A patch that mixes long, charged side chains with small nonpolar ones poses a double problem: a binder must cover the nonpolar surface while leaving each charge either water or a partner. The site considered here, on a bacterial stress responsive alpha-beta barrel domain protein, is such a patch, spread over helices, a loop and a strand. All the structures and binding effects described below were computed, and none was measured.

Target sequence: MTGAGRTEEKLMLKHIVFIKFKKDATEAEIADMEKGLRALPSIIPEIKGFEFGRDVVRAERSYDFALVAAFADLDAMKRYQVHPSHVEVVGKVKKVAEGLLAVDFTY

Starting nanobody: QLQLVESGGGLVQAGGSLRLSCTASGSTYGMGWFRQGPGKEREFVAYISWDGDTTYYADSVKGRFTISRDNAKNTLYLQMNSLKSEDTAVYYCAARISVSRVDKVWGKGTRVTVSS

Backbone model:
Amino acid sequence: MTGAGRTEEKLMLKHIVFIKFKKDATEAEIADMEKGLRALPSIIPEIKGFEFGRDVVRAERSYDFALVAAFADLDAMKRYQVHPSHVEVVGKVKKVAEGLLAVDFTY
Amino acid sequence: QLQLVESGGGLVQAGGSLRLSCTASGSTYGMGWFRQGPGKEREFVAYISWDGDTTYYADSVKGRFTISRDNAKNTLYLQMNSLKSEDTAVYYCAARISVSRVDKVWGKGTRVTVSS
């Protein structure tokens, strides 16, 4: 055990994204994004957890959609981010998103 | 517990075609094919969604390979055309059994050898 930092357990990375949809985004476009996201865990081995969905509370502070993903470390998340299938899905996200927020933390 | 059994592998000349099958013992969500060539890591080949309407292909196989499924038979297919020597690999069927968990169930693989 080193005397500094977290040295005895391997930490993972949680990647959290909130999406606010454009007012004119269609249900077909949002569904297309969801289908793309659904495929990624079957394609990209770096993905260790992958949950997403639409907000069901619809409060004033609510965004419209969230993704919660897990990776072994930051390098794995970077490989995920540049993966061709992920890049294709990012194109679908850009079509419907007017805003995005992200938080990435170790746990 | 879910089992996946691949078949249809074999020896084929470059430029030829081969059709792989994978029969699942039960219901699945998304399914796909992976392959592992000599001295290489296992790599993604193709994916198909549960309802069959969404497919993804590795760049190296686009235009040559076609994934399909027959849910009535619990069977996944890979039609491989215009085969090249670099397609030589053990091909693995994979399936997800949950929308919330990312773990995959794997078959034992079927060997494809493309002779020049």
């Amino acid at each position: 055990m080193t005397g500094a930092g977290r040295t005895e357990e391997k930490l993972m990375l949680k990647h959290i994204v909130f999406i606010k949809f454009k007012k004119d985004a269609t249900e077909a476009e949002i569904a297309d994004m969801e289908k793309g996201l659904r495929a990624l865990p079957s394609i990209i081995p770096e993905i260790k957890g992958f949950e997403f969905g639409r907000d069901v509370v619809r409060a004033e502070r609510s965004y419209d959609f969230a993704l919660v993903a897990a990776f072994a470390d930051l390098d794995a998340m970077k490989r995920y981010q540049v993966h061709p299938s992920h890049v294709e899905v990012v194109g679908k996200v850009k079509k419907v998103a007017e805003g995005l927020l992200a938080v990435d933390f170790t746990y | 517990q879910l089992q996946l059994v691949e078949s249809g592998g074999g020896l084929v000349q470059a430029g030829g075609s081969l059709r792989l099958s994978c029969t699942a013992s039960g219901s699945t969500y998304g399914m796909g094919w992976f392959r592992q060539g000599p001295g290489k890591e296992r790599e993604f080949v193709a994916y198909i969604s549960w309802d069959g309407d969404t497919t993804y292909y590795a760049d190296s196989v686009k235009g040559r390979f076609t994934i399909s499924r027959d849910n009535a038979k619990n069977t996944l297919y890979l039609q491989m055309n215009s085969l090249k020597s670099e397609d030589t690999a053990v091909y693995y069927c994979a399936a997800r059994i949950s929308v919330s968990r990312v773990d995959k169930v794997w078959g034992k693989g079927t060997r494809v050898t493309v002779s020049s």

Residues are numbered sequentially along each chain, not by an antibody scheme. In the starting model, binder Phe44, Tyr47 and Tyr56 gathered around target Ile43, and binder Val102 lay against target Pro41 and Ile47 through Phe50. Binder Arg96 and Lys104 hydrogen-bonded to the target's backbone, while binder Asp53 paired with target Lys35.

## Variant 1: G30N and D53G

Carrying G30N and D53G, the nanobody was predicted to bind far more weakly than the starting design. Binder Gly30 had only grazed target Ser42, whereas Asp53 had formed a salt bridge with target Lys35. The variant could not be placed reliably. Losing the charge pair may have mattered, but neither mutation was tested alone.

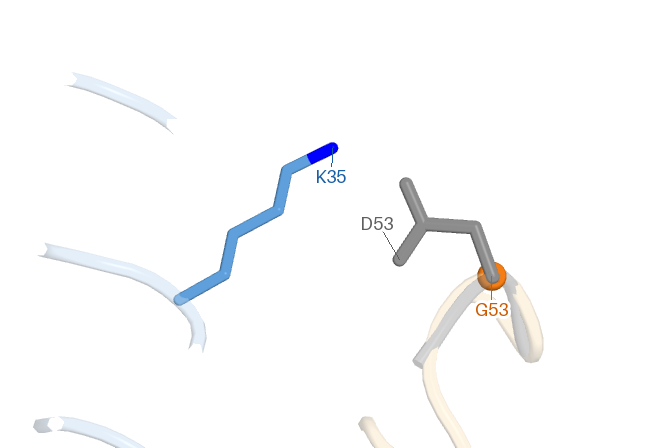
D53G laid onto the earlier pose, with the old side chain gray, the new residue orange and target Lys35 blue. The close-ups each come from a single predicted structure, whose polar contacts are dashed; the discussion ignores those that don't recur across predictions.

## Variant 2: K104L

In this model, K104L appeared to leave the starting design much worse at binding. Binder Lys104 had donated a hydrogen bond to the backbone of target Pro41, which a leucine side chain cannot do. No dependable pose emerged, suggesting that the starting interface relied on that bond.

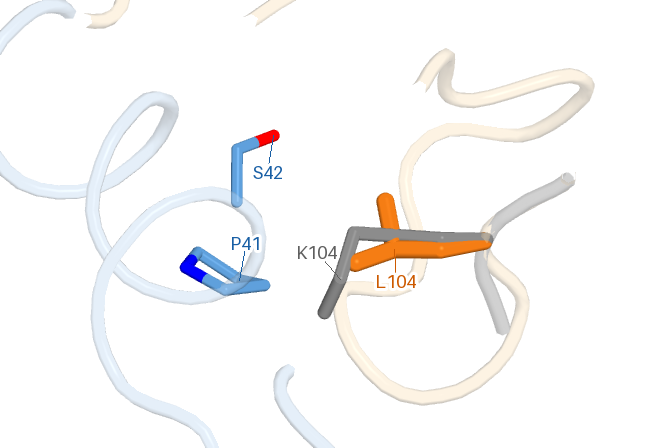
K104L overlaid on the earlier pose, with target Pro41 and Ser42.

## Variant 3: Y56L

Once Y56L was introduced, the predicted interaction weakened. Binder Tyr56 had rested against target Ala39, Ile43 and Ser85, but leucine reached only Ile43. The smaller side chain probably could not span the helical surface that the ring had covered.

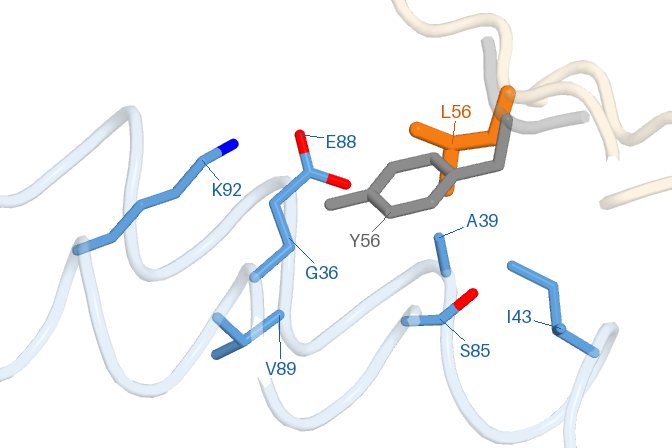
Y56L among target residues including Ala39, Ile43, Ser85 and Lys92.

## Variant 4: R96F

The R96F mutant was classed, by prediction, as strongly affinity-reducing. Binder Arg96 had hydrogen-bonded to the backbone of target Arg38 while lying along target Pro41 and Ser42. Phenylalanine offers neither the donor groups nor the flexible reach, which may explain why no convincing complex formed.

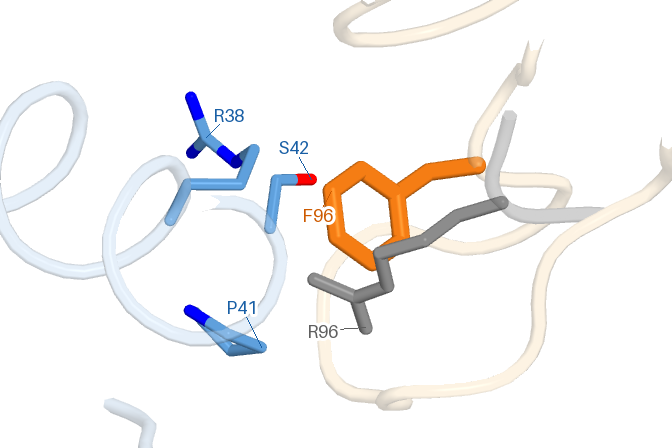
R96F beside target Arg38, Pro41 and Ser42.

## Variant 5: G30D

G30D was expected to strengthen the complex. Where binder Gly30 had scarcely met target Ser42, aspartate formed a salt bridge with target Arg38. Binder Tyr56 also gained a hydrogen bond to target Lys92. Giving the target's arginine a negative partner was the likely benefit, and this variant became the best design so far.

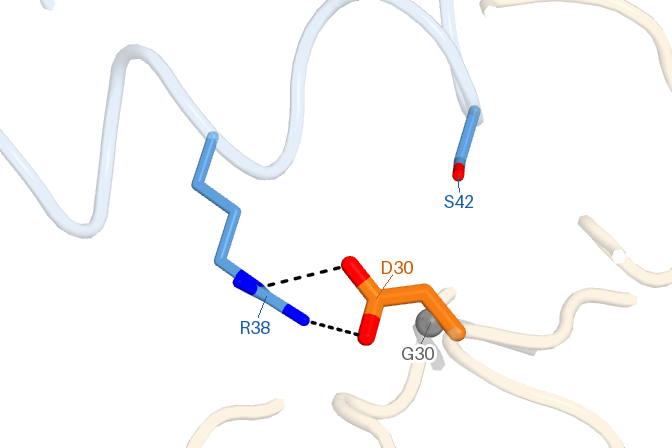
G30D with target Arg38 and Ser42.

## Variant 6: D30E and R96H

Consider D30E together with R96H: the pair greatly hurt predicted binding relative to the G30D design. Binder Glu30 kept the salt bridge with target Arg38, but His96 exchanged the contacts with the Arg38 backbone and target Pro41 for a hydrogen bond to target Ser42.

Elsewhere, binder Phe34 met target Ser42 and binder Asp51 paired with target Lys35, while binder Tyr47, Tyr56 and Val102 lost contacts with target Ile43, Lys92 and Lys48, respectively. The interface seemed to have shifted unfavorably, though this variant could not show which mutation was responsible.

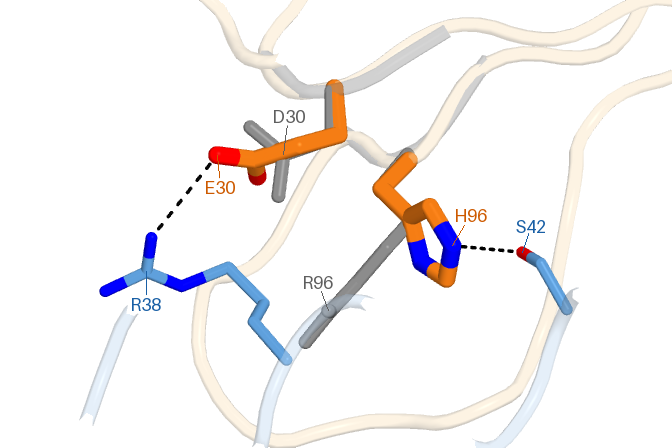
D30E and R96H near target Arg38 and Ser42, with the old binder laid onto the new pose.

## Variant 7: T54W

With T54W, the nanobody was modelled as a weaker binder than the best design so far. Binder Thr54 had only brushed target Lys35; tryptophan leaned against it, and binder Asp53 recovered a salt bridge to it that the G30D design lacked. However, binder Tyr56 traded target Ala39 and Lys92 for Ser85, which perhaps cost more than the added bulk returned.

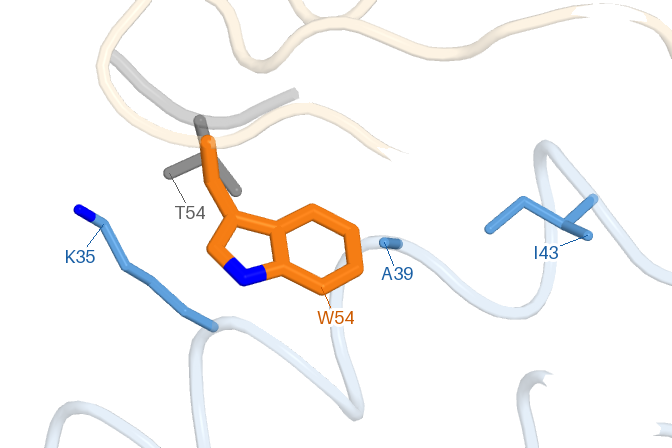
T54W with target Lys35, Ala39 and Ile43.

## Variant 8: V102I

In the model, V102I left the binder much worse at engaging the target. Binder Val102 had touched target Pro41, Lys48, Gly49 and Phe50. Isoleucine gained target Ile47 but lost Phe50. A snug fit may have been disturbed by the extra carbon, although so modest a change in contacts does not fully explain the drop.

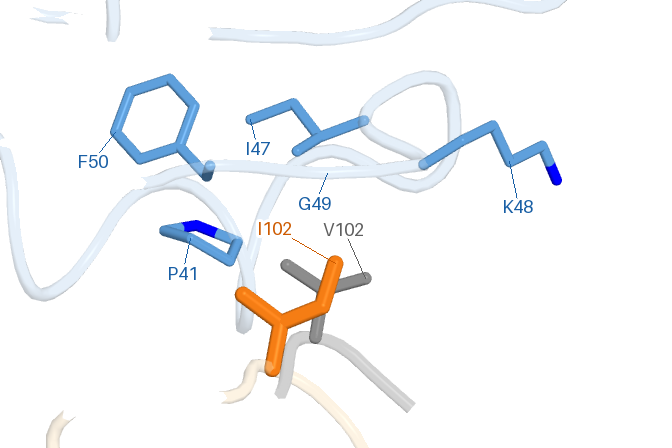
V102I against target Pro41 and Ile47 through Phe50.

## Variant 9: Y47I

With Y47I in place, the computed interaction weakened sharply. Binder Tyr47 had covered target Ala39, Ser42 and Ile43, and the variant had no trustworthy pose. Isoleucine is hydrophobic, but its short, branched shape was probably a poor substitute for a broad ring.

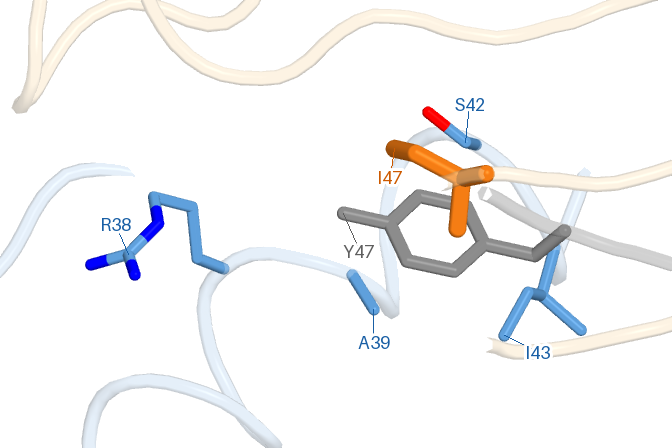
Y47I beside target Arg38, Ala39, Ser42 and Ile43.

## Variant 10: R96F

R96F, now made alongside Asp30, was again predicted to be strongly affinity-reducing. It removed the arginine that bonded to the backbone of target Arg38 and touched target Pro41, and the binder's placement became uncertain. The salt bridge from binder Asp30 apparently could not compensate.

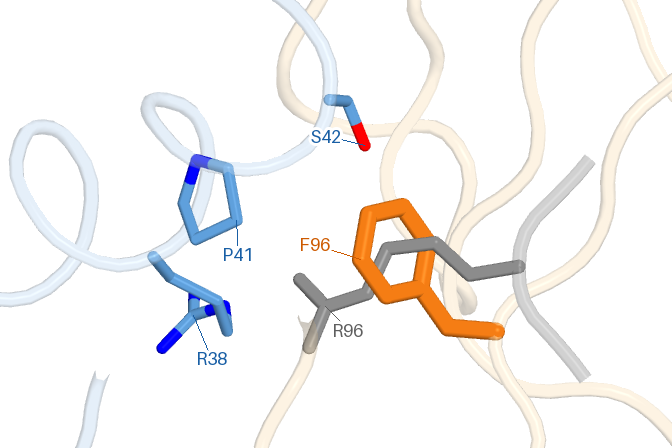
R96F with target Arg38, Pro41 and Ser42.

## Variant 11: Y56R and V102F

Y56R and V102F together were expected to weaken the complex severely. Binder Tyr56 had contacted target Ala39, Ile43 and Lys92, and binder Val102 had fitted against the target's strand. Arginine might repel Lys92, and phenylalanine might crowd the strand, but with two mutations and no reliable pose, both ideas remained conjecture.

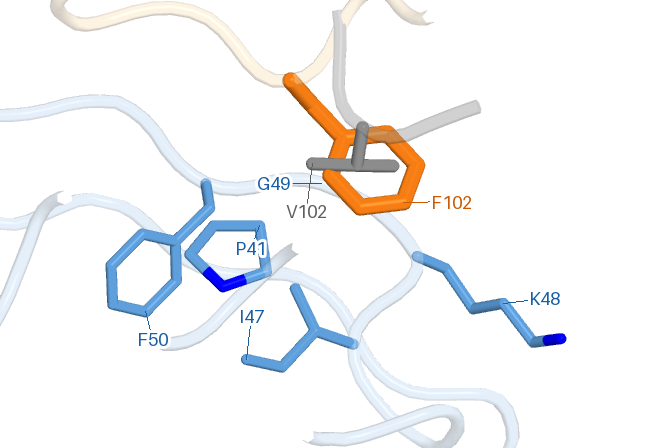
V102F near target Pro41 and Ile47 through Phe50.

## Variant 12: D30E

Take D30E on its own: it badly hurt predicted binding. Binder Glu30 still touched target Arg38 but no longer formed the salt bridge. Glutamate has the same charge as aspartate and one more methylene, so geometry seemed to matter. It had made the bridge in variant 6, but only within a rearranged interface that also fared poorly.

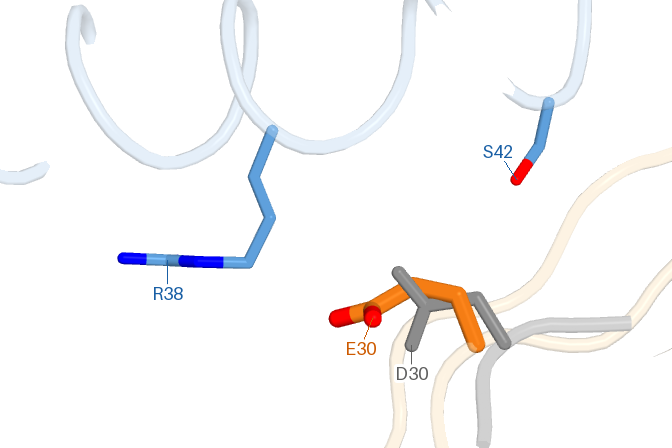
D30E with target Arg38 and Ser42.

## Variant 13: T54S

Carrying T54S, the nanobody was predicted to bind more weakly than the best design so far. Serine lacks threonine's methyl group and made no lasting contact, where binder Thr54 had skimmed target Lys35. Binder Asp53 regained its salt bridge with that lysine, so the contacts did not explain the decline.

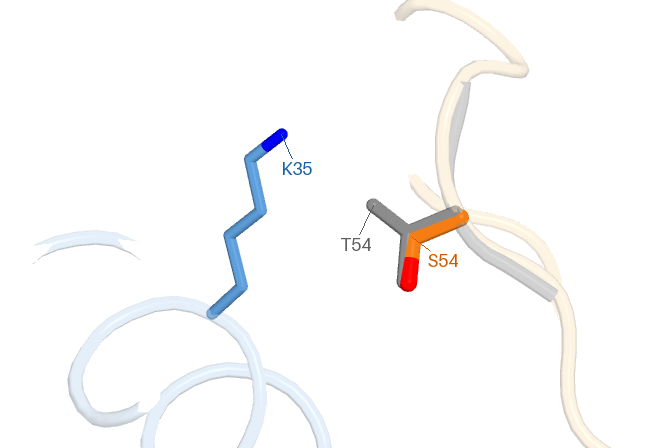
T54S near target Lys35.

## Variant 14: D30G and V102L

As modelled, D30G with V102L appeared to make binding far worse. Returning to glycine removed the salt bridge with target Arg38, while leucine changed the shape presented to target Pro41 and the strand. No credible pose was found. Undoing G30D probably contributed, but the share due to leucine was unknown.

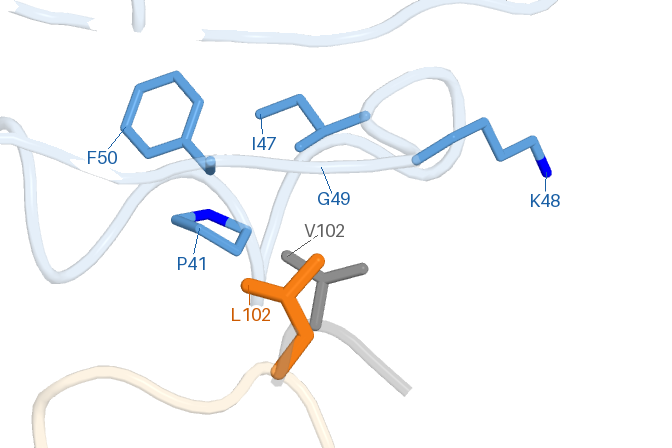
V102L beside target Pro41 and Ile47 through Phe50.

## Variant 15: V99I and V102I

Once V99I and V102I were introduced, the modelled interaction weakened. Binder Ile99 settled against target Arg38, which valine had hardly reached, and Ile102 added target Ile47 without losing Phe50. The decline was smaller than with V102I alone, suggesting that V99I offset part of the penalty.

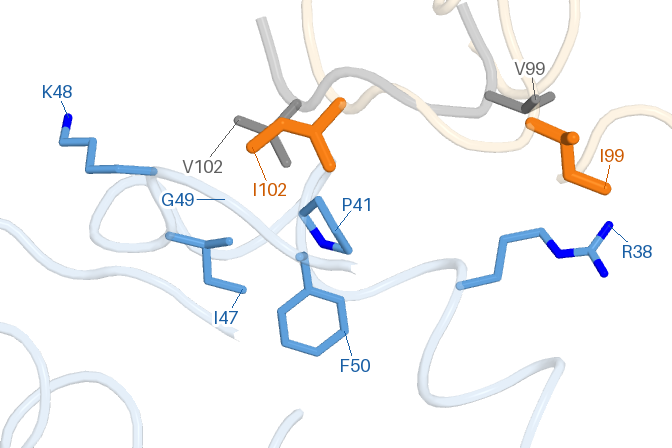
V99I and V102I with target Arg38, Pro41 and Ile47 through Phe50.

## Variant 16: K104L

K104L, this time in the G30D design, was expected to strengthen the complex. The hydrogen bond to the backbone of target Pro41 gave way to leucine packing against target Ser42. Binder Phe34 and Trp106 also reached target Pro45, and binder Tyr56 reached target Gly36.

The same mutation had fared very badly in variant 2. Binder Asp30 plausibly anchored the complex well enough for a polar bond to be traded for wider packing. The best design so far now carried G30D and K104L.

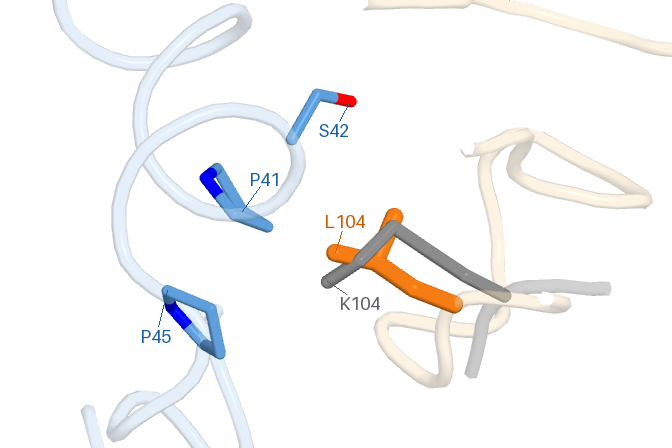
K104L with target Pro41, Ser42 and Pro45.

## Variant 17: W50D

For the W50D mutant, the predicted classification was strongly affinity-reducing. Binder Trp50 had made no persistent target contact, yet replacing it left the pose unresolved. Lost contacts could not explain this. Perhaps the large ring supported neighboring binder residues in a way that aspartate alone could not.

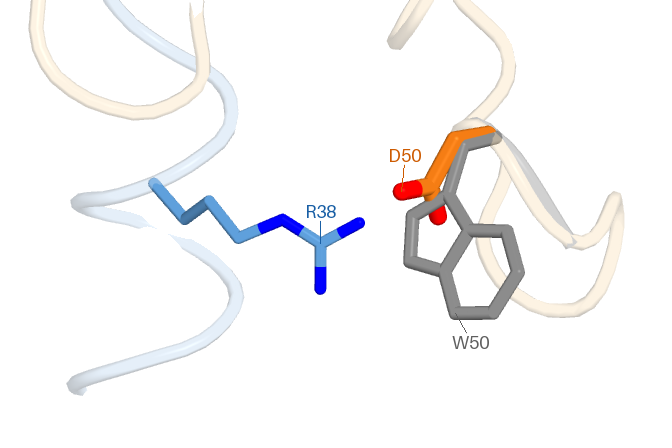
W50D laid onto the earlier pose, with target Arg38.

## Variant 18: W50D and I97P

Now consider W50D paired with I97P: together they helped predicted binding, and both were kept. Neither original residue had held a stable target contact. Binder Asp50 now formed a salt bridge with target Arg38, and binder Tyr29 packed against the same arginine, although binder Lys62 lost its bridge to target Glu88.

Binder Pro97 made no lasting contact either, yet it was the only difference from variant 17. Proline restricts the backbone and may have shaped its loop so that Asp50 could engage. I97P was not tested alone.

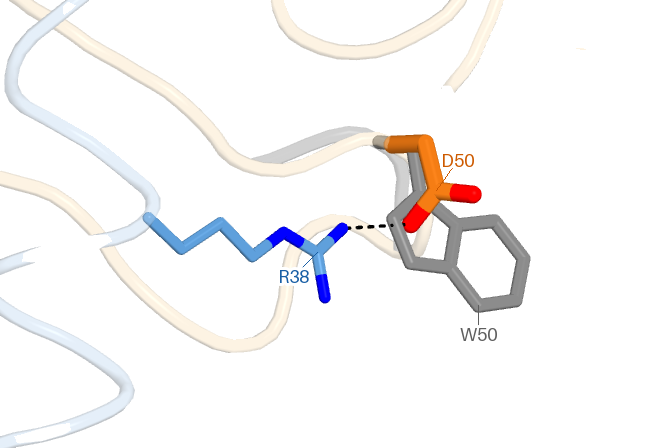
W50D beside target Arg38.

## What this target wants

The best design overall carried G30D, W50D, I97P and K104L. It was predicted to bind far better than the start, with a confidently modelled interface.

Final sequence: QLQLVESGGGLVQAGGSLRLSCTASGSTYDMGWFRQGPGKEREFVAYISDDGDTTYYADSVKGRFTISRDNAKNTLYLQMNSLKSEDTAVYYCAARPSVSRVDLVWGKGTRVTVSS

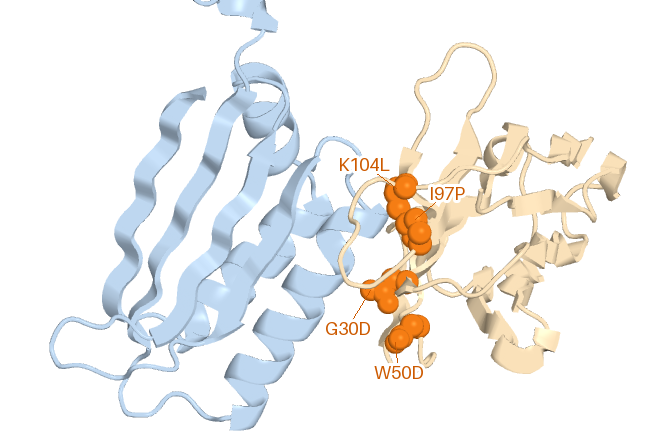
The whole final complex, with the target pale blue, the binder pale orange and the side chains that differ from the start as orange spheres.

The predictions favor surrounding target Arg38 with short acidic side chains at binder positions 30 and 50, joined by packing and a hydrogen bond from binder Tyr29. They favor aromatic rings over the helical surface: binder Phe34, Phe44 and Tyr47 around target Ile43, and binder Tyr56 across target Gly36 and Ala39, bonded to Lys92. Valine suits binder position 102, against the target's strand. Arginine remains the preferred residue at binder position 96, although it was not among the final model's contacts.

Two preferences are conditional: binder Leu104 was favored only with Asp30 present, and Asp50 only with Pro97. The predictions argue against lengthening the acid at binder position 30, enlarging Val102, giving up the rings at 47 and 56, or replacing Thr54 with tryptophan or serine.